Student: The surface this antibody Fv covers is a stretch of helix with neighbouring loops and strands on Prp, a bacterial ribosomal processing cysteine protease.

The target: MITVTICKNHDGDITEFETRGHAGYDDSGKDIVCAAVSMLVINTINSIEAFTDTDMEVESRSDEDDALISAKVTGHMSDKTAVLLKALELGLTQAAKGNPKYISITFKEV

The starting binder: VH: QITLKESGPTLVKPTQTLTLTCTVSGFSKKNYKLNWIRQPPGKALEWLGVIRNAGNKKYNAAFMSRLTITKDNSKNQVVLTMNNMDPVDTATYYCARFRRRISKRDDFYWGQGTLVTVSS VL: DIQMTQSPSSLSASVGDRVTITCKASQDVFYFSAWYQQKPGKAPKLLIYDYSNRETGVPDRFSGSGYGTDFTFTISSLQPEDIATYFCQQYMMKIFTFGQGTKLEIK

Backbone model:
């Protein structure tokens, strides 16, 4: 199970997200569910770097039993960053909807 | 066009602190995110850390206990400080600006490097 | 940390030969791989970025391929000026690691 946590402030802006765990759909390196989630998350982090000046704290761990990617906006959030994070939420929501046995999404207010 | 130039001592004794300066010119002041990288003679490049526009920093975990990167905004300089130098820290030290896709493709720019020798 | 393991460590070839250098990442880095050329006493020069894209001004004989964990750098027809050390880089998650390098010599 991949657990996705999306944190929003009181204005509804996404300020932090985390993905944890493995989907368990297939073996490591062949798991298309893990690959889809990882690509969405990593592309969003790198797109914020490429297209904006928004600062983020990013943490990643790769462990056989527990994988983690975590990101938090630490500076000014541009409109571009807000759109890229909304695009991430859209992609993760659709992926979870199509793969409910393997992906779980939780929303938090911070 | 962006110009990066490293400056500082070329010889440091063991246990001393190294201070290197990267002078940046020809850039937008809002976007001078800079990395420090070193290369021991005949060995692989090692990423040391980065300082970003707002002064936020990230360091390689292997060096973070000895490493500080700071900005001097009045001089357009980024400064590397590395404590407790050892002969194994002998390397060419580079400052570098890495890729920003939106600003055109080729934001992979390196300074010419400076060799720092650590010996008695 | 993501490790980049490069092979071979040194290579000797003739002018006109096809040269292949490989790099293996310790985990999936997707498309976030680059290849550099470094001549003695010089800063690294970017040749290939995003695993297969040739940097501006880089000759067509240089190419990159692969994806994920296994990346290949190719010189289709070796020229005398291609004597250098070549190394790969991963830049996934803005944490950089580099291969140990391949020293290329002309026979």
């Amino acid at each position: 199970m991949i657990t996705v946590t999306i944190c929003k402030n009181h204005d509804g802006d996404i300020t932090e997200f985390e993905t944890r765990g493995h989907a368990g759909y297939d073996d490591s390196g062949k798991d298309i569910v893990c690959a889809a989630v990882s690509m969405l998350v990593i592309n969003t982090i790198n797109s914020i770097e490429a297209f904006t000046d928004t600062d983020m704290e990013v943490e990643s761990r790769s462990d056989e039993d527990d994988a983690l990617i975590s990101a938090k906006v630490t500076g000014h959030m541009s409109d571009k960053t807000a759109v890229l994070l909304k695009a991430l939420e859209l992609g993760l929501t659709q992926a979870a909807k199509g793969n409910p046995k393997y992906i779980s999404i939780t929303f938090k207010e911070v | 066009q962006i110009t990066l130039k490293e400056s500082g001592p070329t010889l440091v004794k063991p246990t001393q602190t190294l201070t290197l300066t990267c002078t940046v010119s020809g850039f937008s002041k809002k976007n001078y995110k800079l990395n420090w990288i070193r290369q021991p003679p005949g060995k692989a490049l090692e990423w040391l850390g980065v300082i970003r526009n707002a002064g936020n920093k990230k360091y390689n975990a292997a060096f973070m206990s000895r490493l500080t990167i700071t900005k001097d905004n009045s001089k357009n300089q980024v400064v590397l400080t590395m404590n407790n130098m050892d002969p194994v820290d002998t390397a060419t030290y580079y400052c570098a600006r890495f890729r920003r896709r939106i600003s055109k493709r080729d934001d992979f720019y390196w300074g010419q490097g400076t060799l720092v020798t650590v010996s008695s | 940390d993501i490790q980049m393991t490069q092979s071979p460590s040194s290579l000797s070839a003739s002018v006109g030969d096809r040269v292949t250098i490989t790099c293996k990442a310790s985990q999936d880095v997707f498309y976030f791989s680059a290849w550099y050329q470094q001549k003695p006493g010089k800063a690294p020069k970017l040749l290939i970025y995003d695993y297969s894209n040739r940097e501006t001004g880089v000759p067509d004989r240089f190419s990159g391929s692969g994806y994920g964990t296994d990346f290949t750098f190719t010189i289709s027809s070796l020229q005398p000026e291609d004597i250098a050390t070549y190394f790969c880089q991963q830049y996934m998650m803005k944490i950089f690691t580099f291969g140990q390098g391949t020293k290329l010599e002309i026979k």

HC and LC mark the binder's heavy and light chains, and unprefixed residues are the target's. Numbering is sequential along each chain.

Tutor: All structures and outcomes here are model predictions, not experimental findings. Each round is compared with the incumbent, the best design so far.

Student: LC F32 rests against I42 and N46. Could LC F32→R give the binder a tighter hold?

Tutor: No, a looser hold is predicted, with no reliable pose. Arginine probably suits the nonpolar I42 less well than an aromatic ring does. The starting design stays.

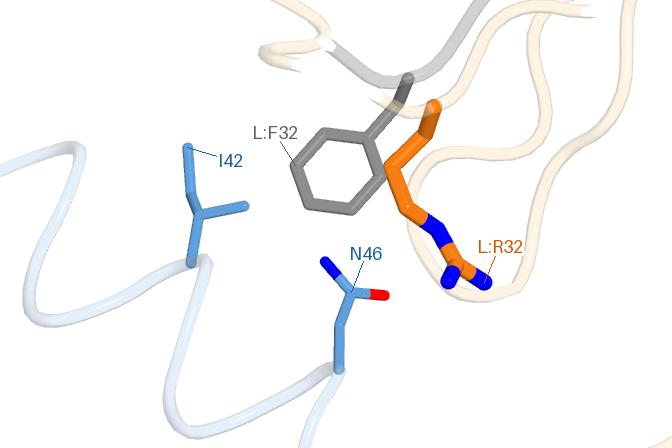
LC F32→R is overlaid on the earlier pose near I42 and N46, with the old side chain gray, the new one orange and target residues blue. The close-ups each come from a single predicted structure, whose polar contacts are dashed; the text follows the consensus of the predictions, so the two can differ.

Student: LC F30 touches S38, M39 and I42, and LC M92 also meets I42. How would you characterise LC F30→N/M92→L?

Tutor: Impaired binding is predicted, so both are dropped. The pose is uncertain. Losing hydrophobic cover on the helix may hurt, but this round cannot separate the substitutions.

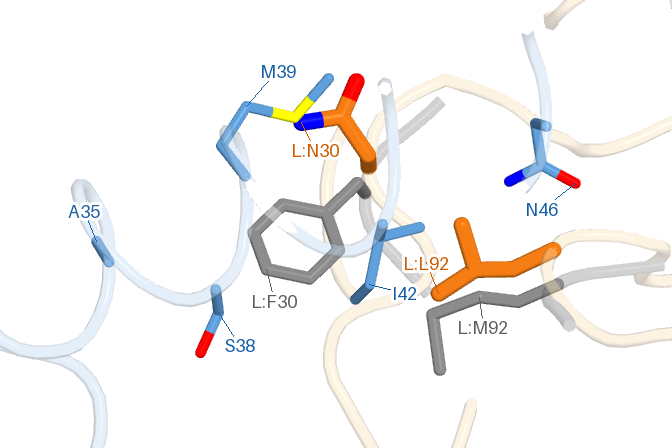
LC F30→N/M92→L is overlaid on the earlier pose beside S38, M39 and I42.

Student: HC N53 grazes D53, HC A54 grazes D55, and HC N56 hydrogen-bonds to T74. LC M93 sits among I42, I45, V58 and I69. Would HC N53→R/A54→Q/N56→T with LC M93→F be a gain or a loss?

Tutor: A predicted gain, and the new incumbent. In CDR-H2, HC R53 forms salt bridges with E49 and D53, HC Q54 hydrogen-bonds to the backbone of D53, D55 and H76, and HC T56 bonds to D55. LC F93 keeps the hydrophobic contacts and adds S60. Elsewhere, HC R52 gains a salt bridge to E57, while LC K94 loses its bridge to E49. Better pairing with the acidic loop and fuller packing may both contribute.

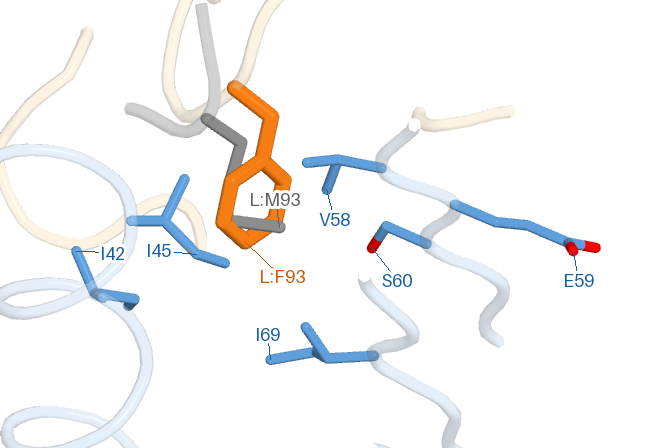
LC M93→F is shown among I42, I45, V58, S60 and I69.

Student: HC T56 bonds to D55 through backbone and side chain, and lies against T74. Could HC T56→W tighten the hold?

Tutor: No, the modelled hold is far looser, and no dependable pose emerges. The indole is probably too bulky here, and it lacks threonine's hydroxyl.

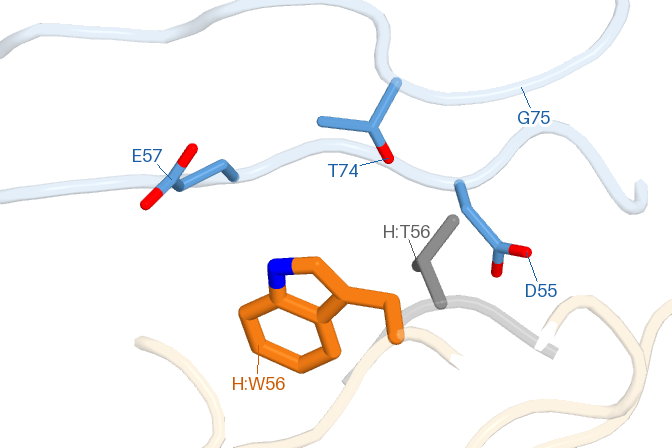
HC T56→W is shown with D55, E57, T74 and G75.

Student: What is the binding outcome of HC T56→I, at that same contact with D55 and T74?

Tutor: Greatly impaired binding is predicted, again without a trustworthy pose. Isoleucine branches like threonine but is somewhat larger and has no hydroxyl. Both results suggest a need for something small and polar, and threonine stays.

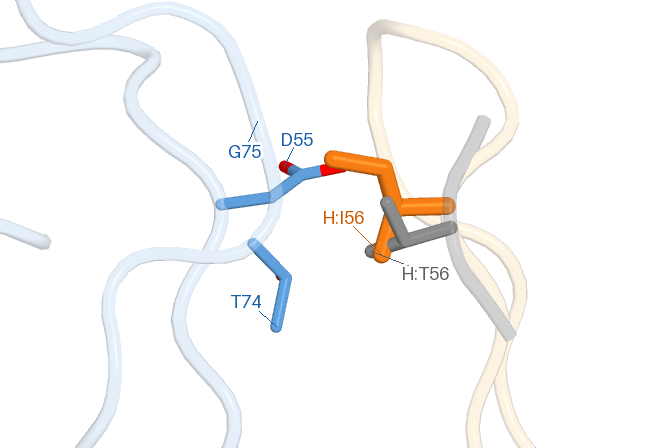
HC T56→I is overlaid on the earlier pose near D55, T74 and G75.

Student: LC Y51, in CDR-L2, has no lasting target contact, while LC M92 touches I42. Is LC Y51→A/M92→L a gain or a loss?

Tutor: A computed gain, and both are carried forward. LC L92 still touches I42, and LC A51 makes no steady contact, so the contacts don't explain it.

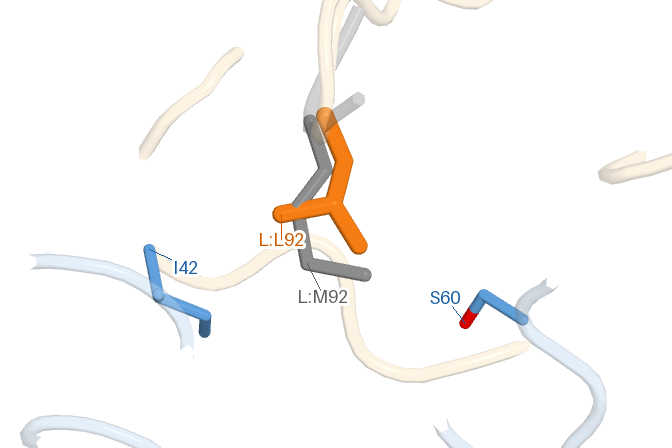
LC M92→L is shown beside I42 and S60.

Student: LC F30 now lies against S38 and I42. Could LC F30→N alone give a tighter hold?

Tutor: No, the predicted hold stays similar, and the incumbent stands. Asparagine only brushes M39 and I42, so the ring seems dispensable here. This variant contains both substitutions from the second round, which suggests their cost depends on the rest of the interface.

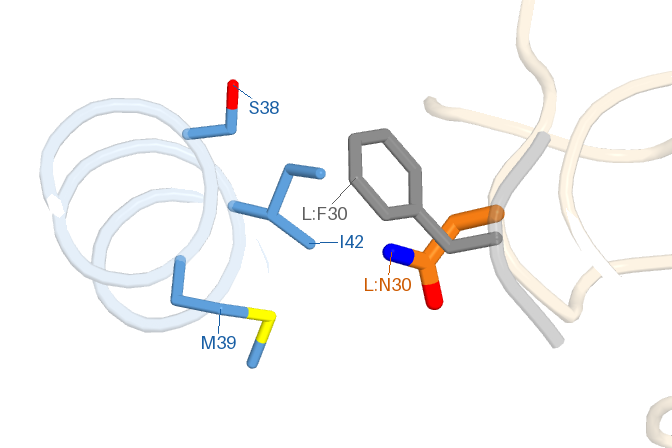
LC F30→N is shown with S38, M39 and I42.

Student: HC R52 touches D55 and pairs with E57, HC Q54 spans the loops around D55 and H76, and HC I102 meets F51. How does HC R52→K/Q54→E/I102→L fare?

Tutor: Binding is predicted to be impaired, so none is kept. Lysine preserves the E57 salt bridge, but glutamate loses the side-chain bonds to the backbone of D53 and D55, and leucine leaves F51. Neighbouring hydrogen bonds also disappear. Glutamate cannot donate as glutamine's amide does and may be repelled by the acidic loop, though its share of the loss is unknown.

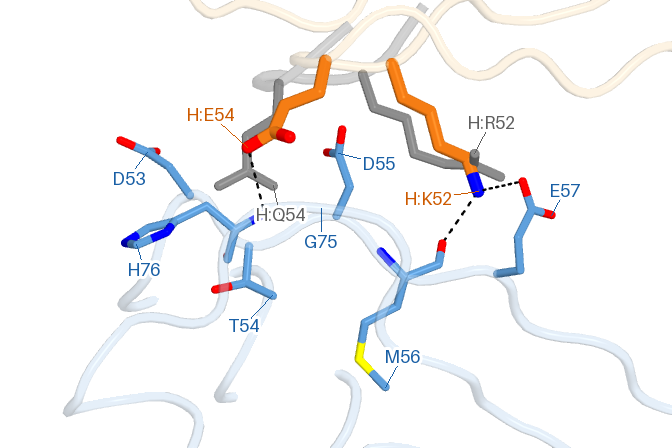
HC R52→K/Q54→E is shown with D53, D55, E57 and H76.

Student: HC K33 forms a salt bridge with E49, HC Q54 bonds to those loops, and LC F93 occupies the patch around I45 and V58. Would HC K33→Y/Q54→A with LC F93→Y be a gain or a loss?

Tutor: A large predicted loss, with no convincing pose, so the incumbent remains. Removing a charge, deleting an amide and pushing a hydroxyl into a hydrophobic patch could each be responsible.

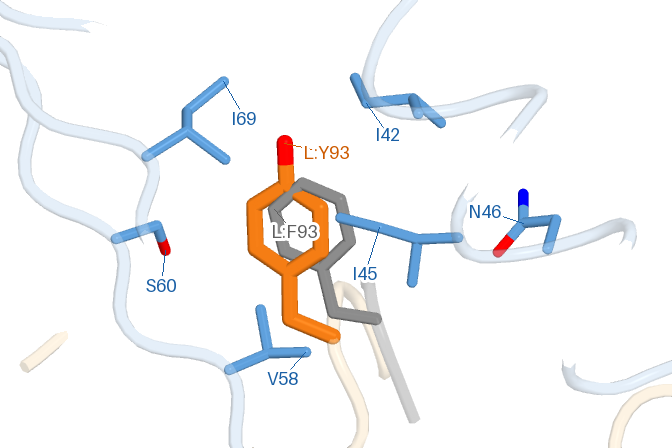
LC F93→Y is shown among I42, I45, V58 and I69.

Student: LC K94, in CDR-L3, rests against E49. Could LC K94→Q strengthen the hold?

Tutor: Yes, a tighter hold is predicted, making this the incumbent. Glutamine hardly reaches E49, and LC F32 loses its I42 contact, so the contacts offer no clear reason. Perhaps a lysine without its salt bridge is costly to shield from water.

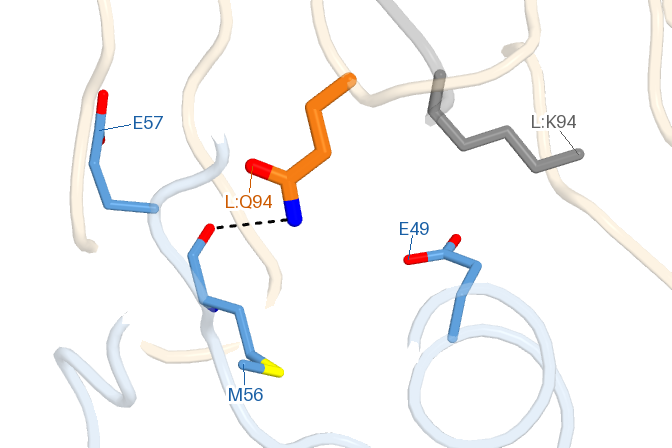
LC K94→Q is shown near E49, M56 and E57.

Student: HC N31 touches and hydrogen-bonds to D53, while HC S28 and HC R101 have no stable contacts. How would you characterise HC S28→D/N31→K/R101→K?

Tutor: Improved binding is predicted, and all three are kept. HC K31 touches D53 without the hydrogen bond, and LC F32 regains I42. A positive charge beside the acidic loop may help, but no substitution is isolated.

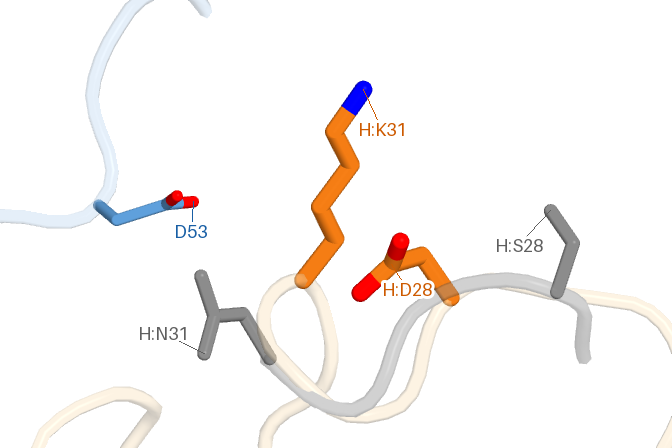
HC S28→D/N31→K is shown with D53.

Student: HC R52 engages D55, E57 and the M56 backbone. LC L92 now lacks a steady contact, and LC F93 meets I42, I45, V58, S60 and I69. Is HC R52→G with LC L92→I/F93→L a gain or a loss?

Tutor: A modelled loss, so it is set aside. Glycine gives up M56 and E57, and LC L93 no longer reaches S60 or I69. LC I92 touches I42 and HC K31 gains a salt bridge to D53, but the new contacts apparently don't compensate.

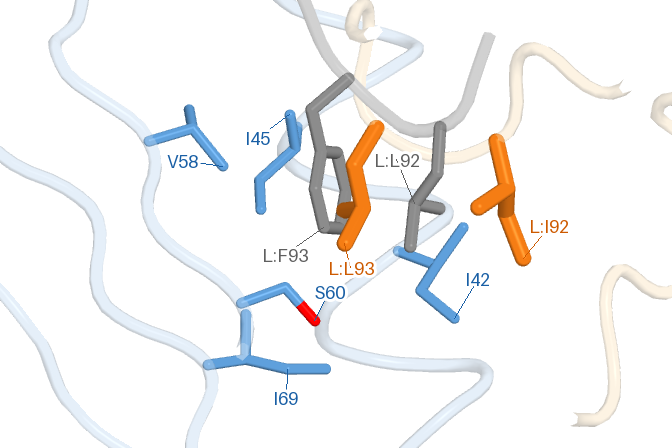
LC L92→I/F93→L is shown with I42, I45, V58, S60 and I69.

Student: HC R53 forms salt bridges with E49 and D53. Could HC R53→H give a tighter hold?

Tutor: No, a looser one is expected, and arginine stays. Histidine still touches D53 and keeps the backbone bond to D55, but both bridges vanish, probably because it is shorter and mostly uncharged. A new bridge from HC R99 to D53 seems insufficient.

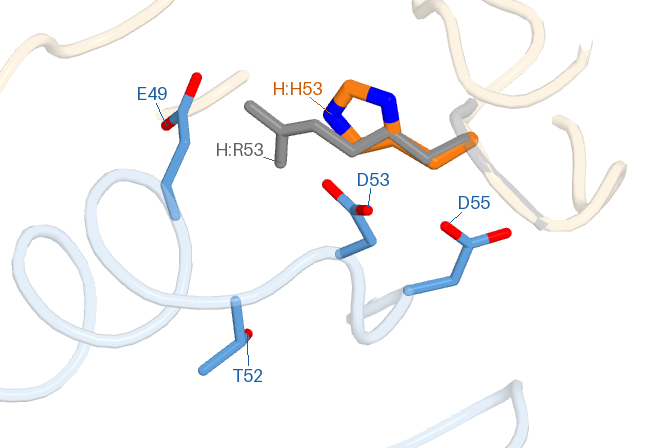
HC R53→H is shown with E49, T52, D53 and D55.

Student: HC R52 and HC K58 both pair with E57, and HC T56 bonds to D55. What is the outcome of HC R52→G/T56→S/K58→R?

Tutor: Impaired binding is predicted, leaving the incumbent in place. Serine keeps the D55 bonds and adds one to T74, while HC R58 bonds to the V58 backbone. Both bridges to E57 are gone, a likelier cause than the serine.

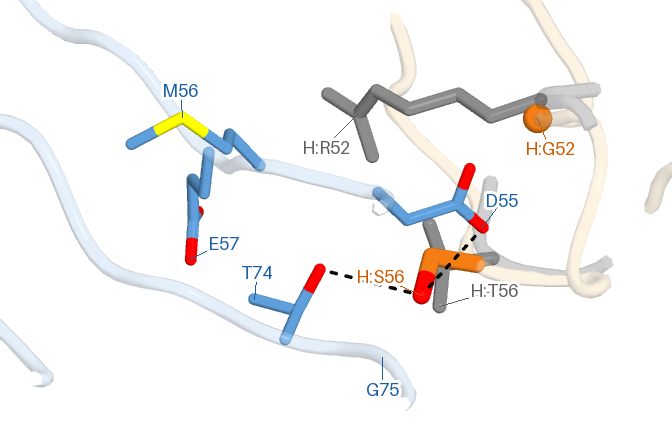
HC R52→G/T56→S is shown with D55, M56, E57 and T74.

Student: HC K58 pairs with E57, HC R100 touches N46, and LC F30 covers S38 and I42. Would HC K58→V/R100→L with LC F30→V be a gain or a loss?

Tutor: A predicted loss, so none is adopted. HC L100 touches N46 and E49, and LC V30 meets M39. HC V58 loses contact, HC R52 loses its E57 bridge, and HC Q54 sheds some loop contacts. Leaving E57 unpaired may again matter.

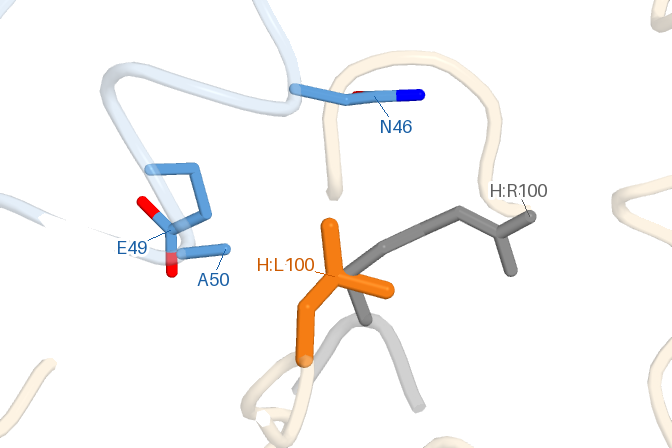
HC R100→L is shown beside N46, E49 and A50.

Student: Which design comes out best overall?

Tutor: The one carrying HC S28→D/N31→K/N53→R/A54→Q/N56→T/R101→K and LC Y51→A/M92→L/M93→F/K94→Q. Its predicted binding is far better than the starting design's, with moderate confidence in the interface.

Its sequence: VH: QITLKESGPTLVKPTQTLTLTCTVSGFDKKKYKLNWIRQPPGKALEWLGVIRRQGTKKYNAAFMSRLTITKDNSKNQVVLTMNNMDPVDTATYYCARFRRKISKRDDFYWGQGTLVTVSS VL: DIQMTQSPSSLSASVGDRVTITCKASQDVFYFSAWYQQKPGKAPKLLIYDASNRETGVPDRFSGSGYGTDFTFTISSLQPEDIATYFCQQYLFQIFTFGQGTKLEIK

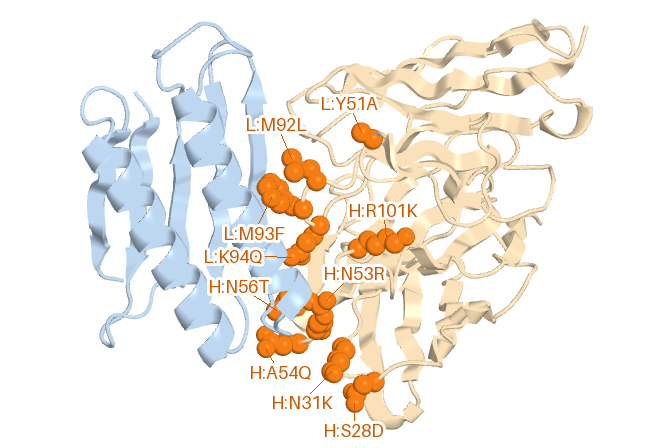
The whole final complex shows the target in pale blue, the binder in pale orange and the substituted side chains as orange spheres.

Student: What does this target want from a binder?

Tutor: The predictions favor positive charges and hydrogen-bond donors along its acidic stretch. HC R53 reaches E49 and D53, HC K33 pairs with E49, and HC R52 and HC K58 pair with E57. An amide at HC 54 suits the loop backbone, and a small hydroxyl-bearing residue at HC 56 suits D55.

On the hydrophobic patch around I42, they favor phenylalanine at LC 32 and LC 93. LC 30 can be more forgiving, and LC 94 does better with glutamine than lysine.

They disfavor large or nonpolar residues at HC 56, histidine at HC 53 and arginine at LC 32. Abandoning E57 or replacing HC K33, HC Q54 or LC F93 also looks risky, though that evidence comes only from combined substitutions.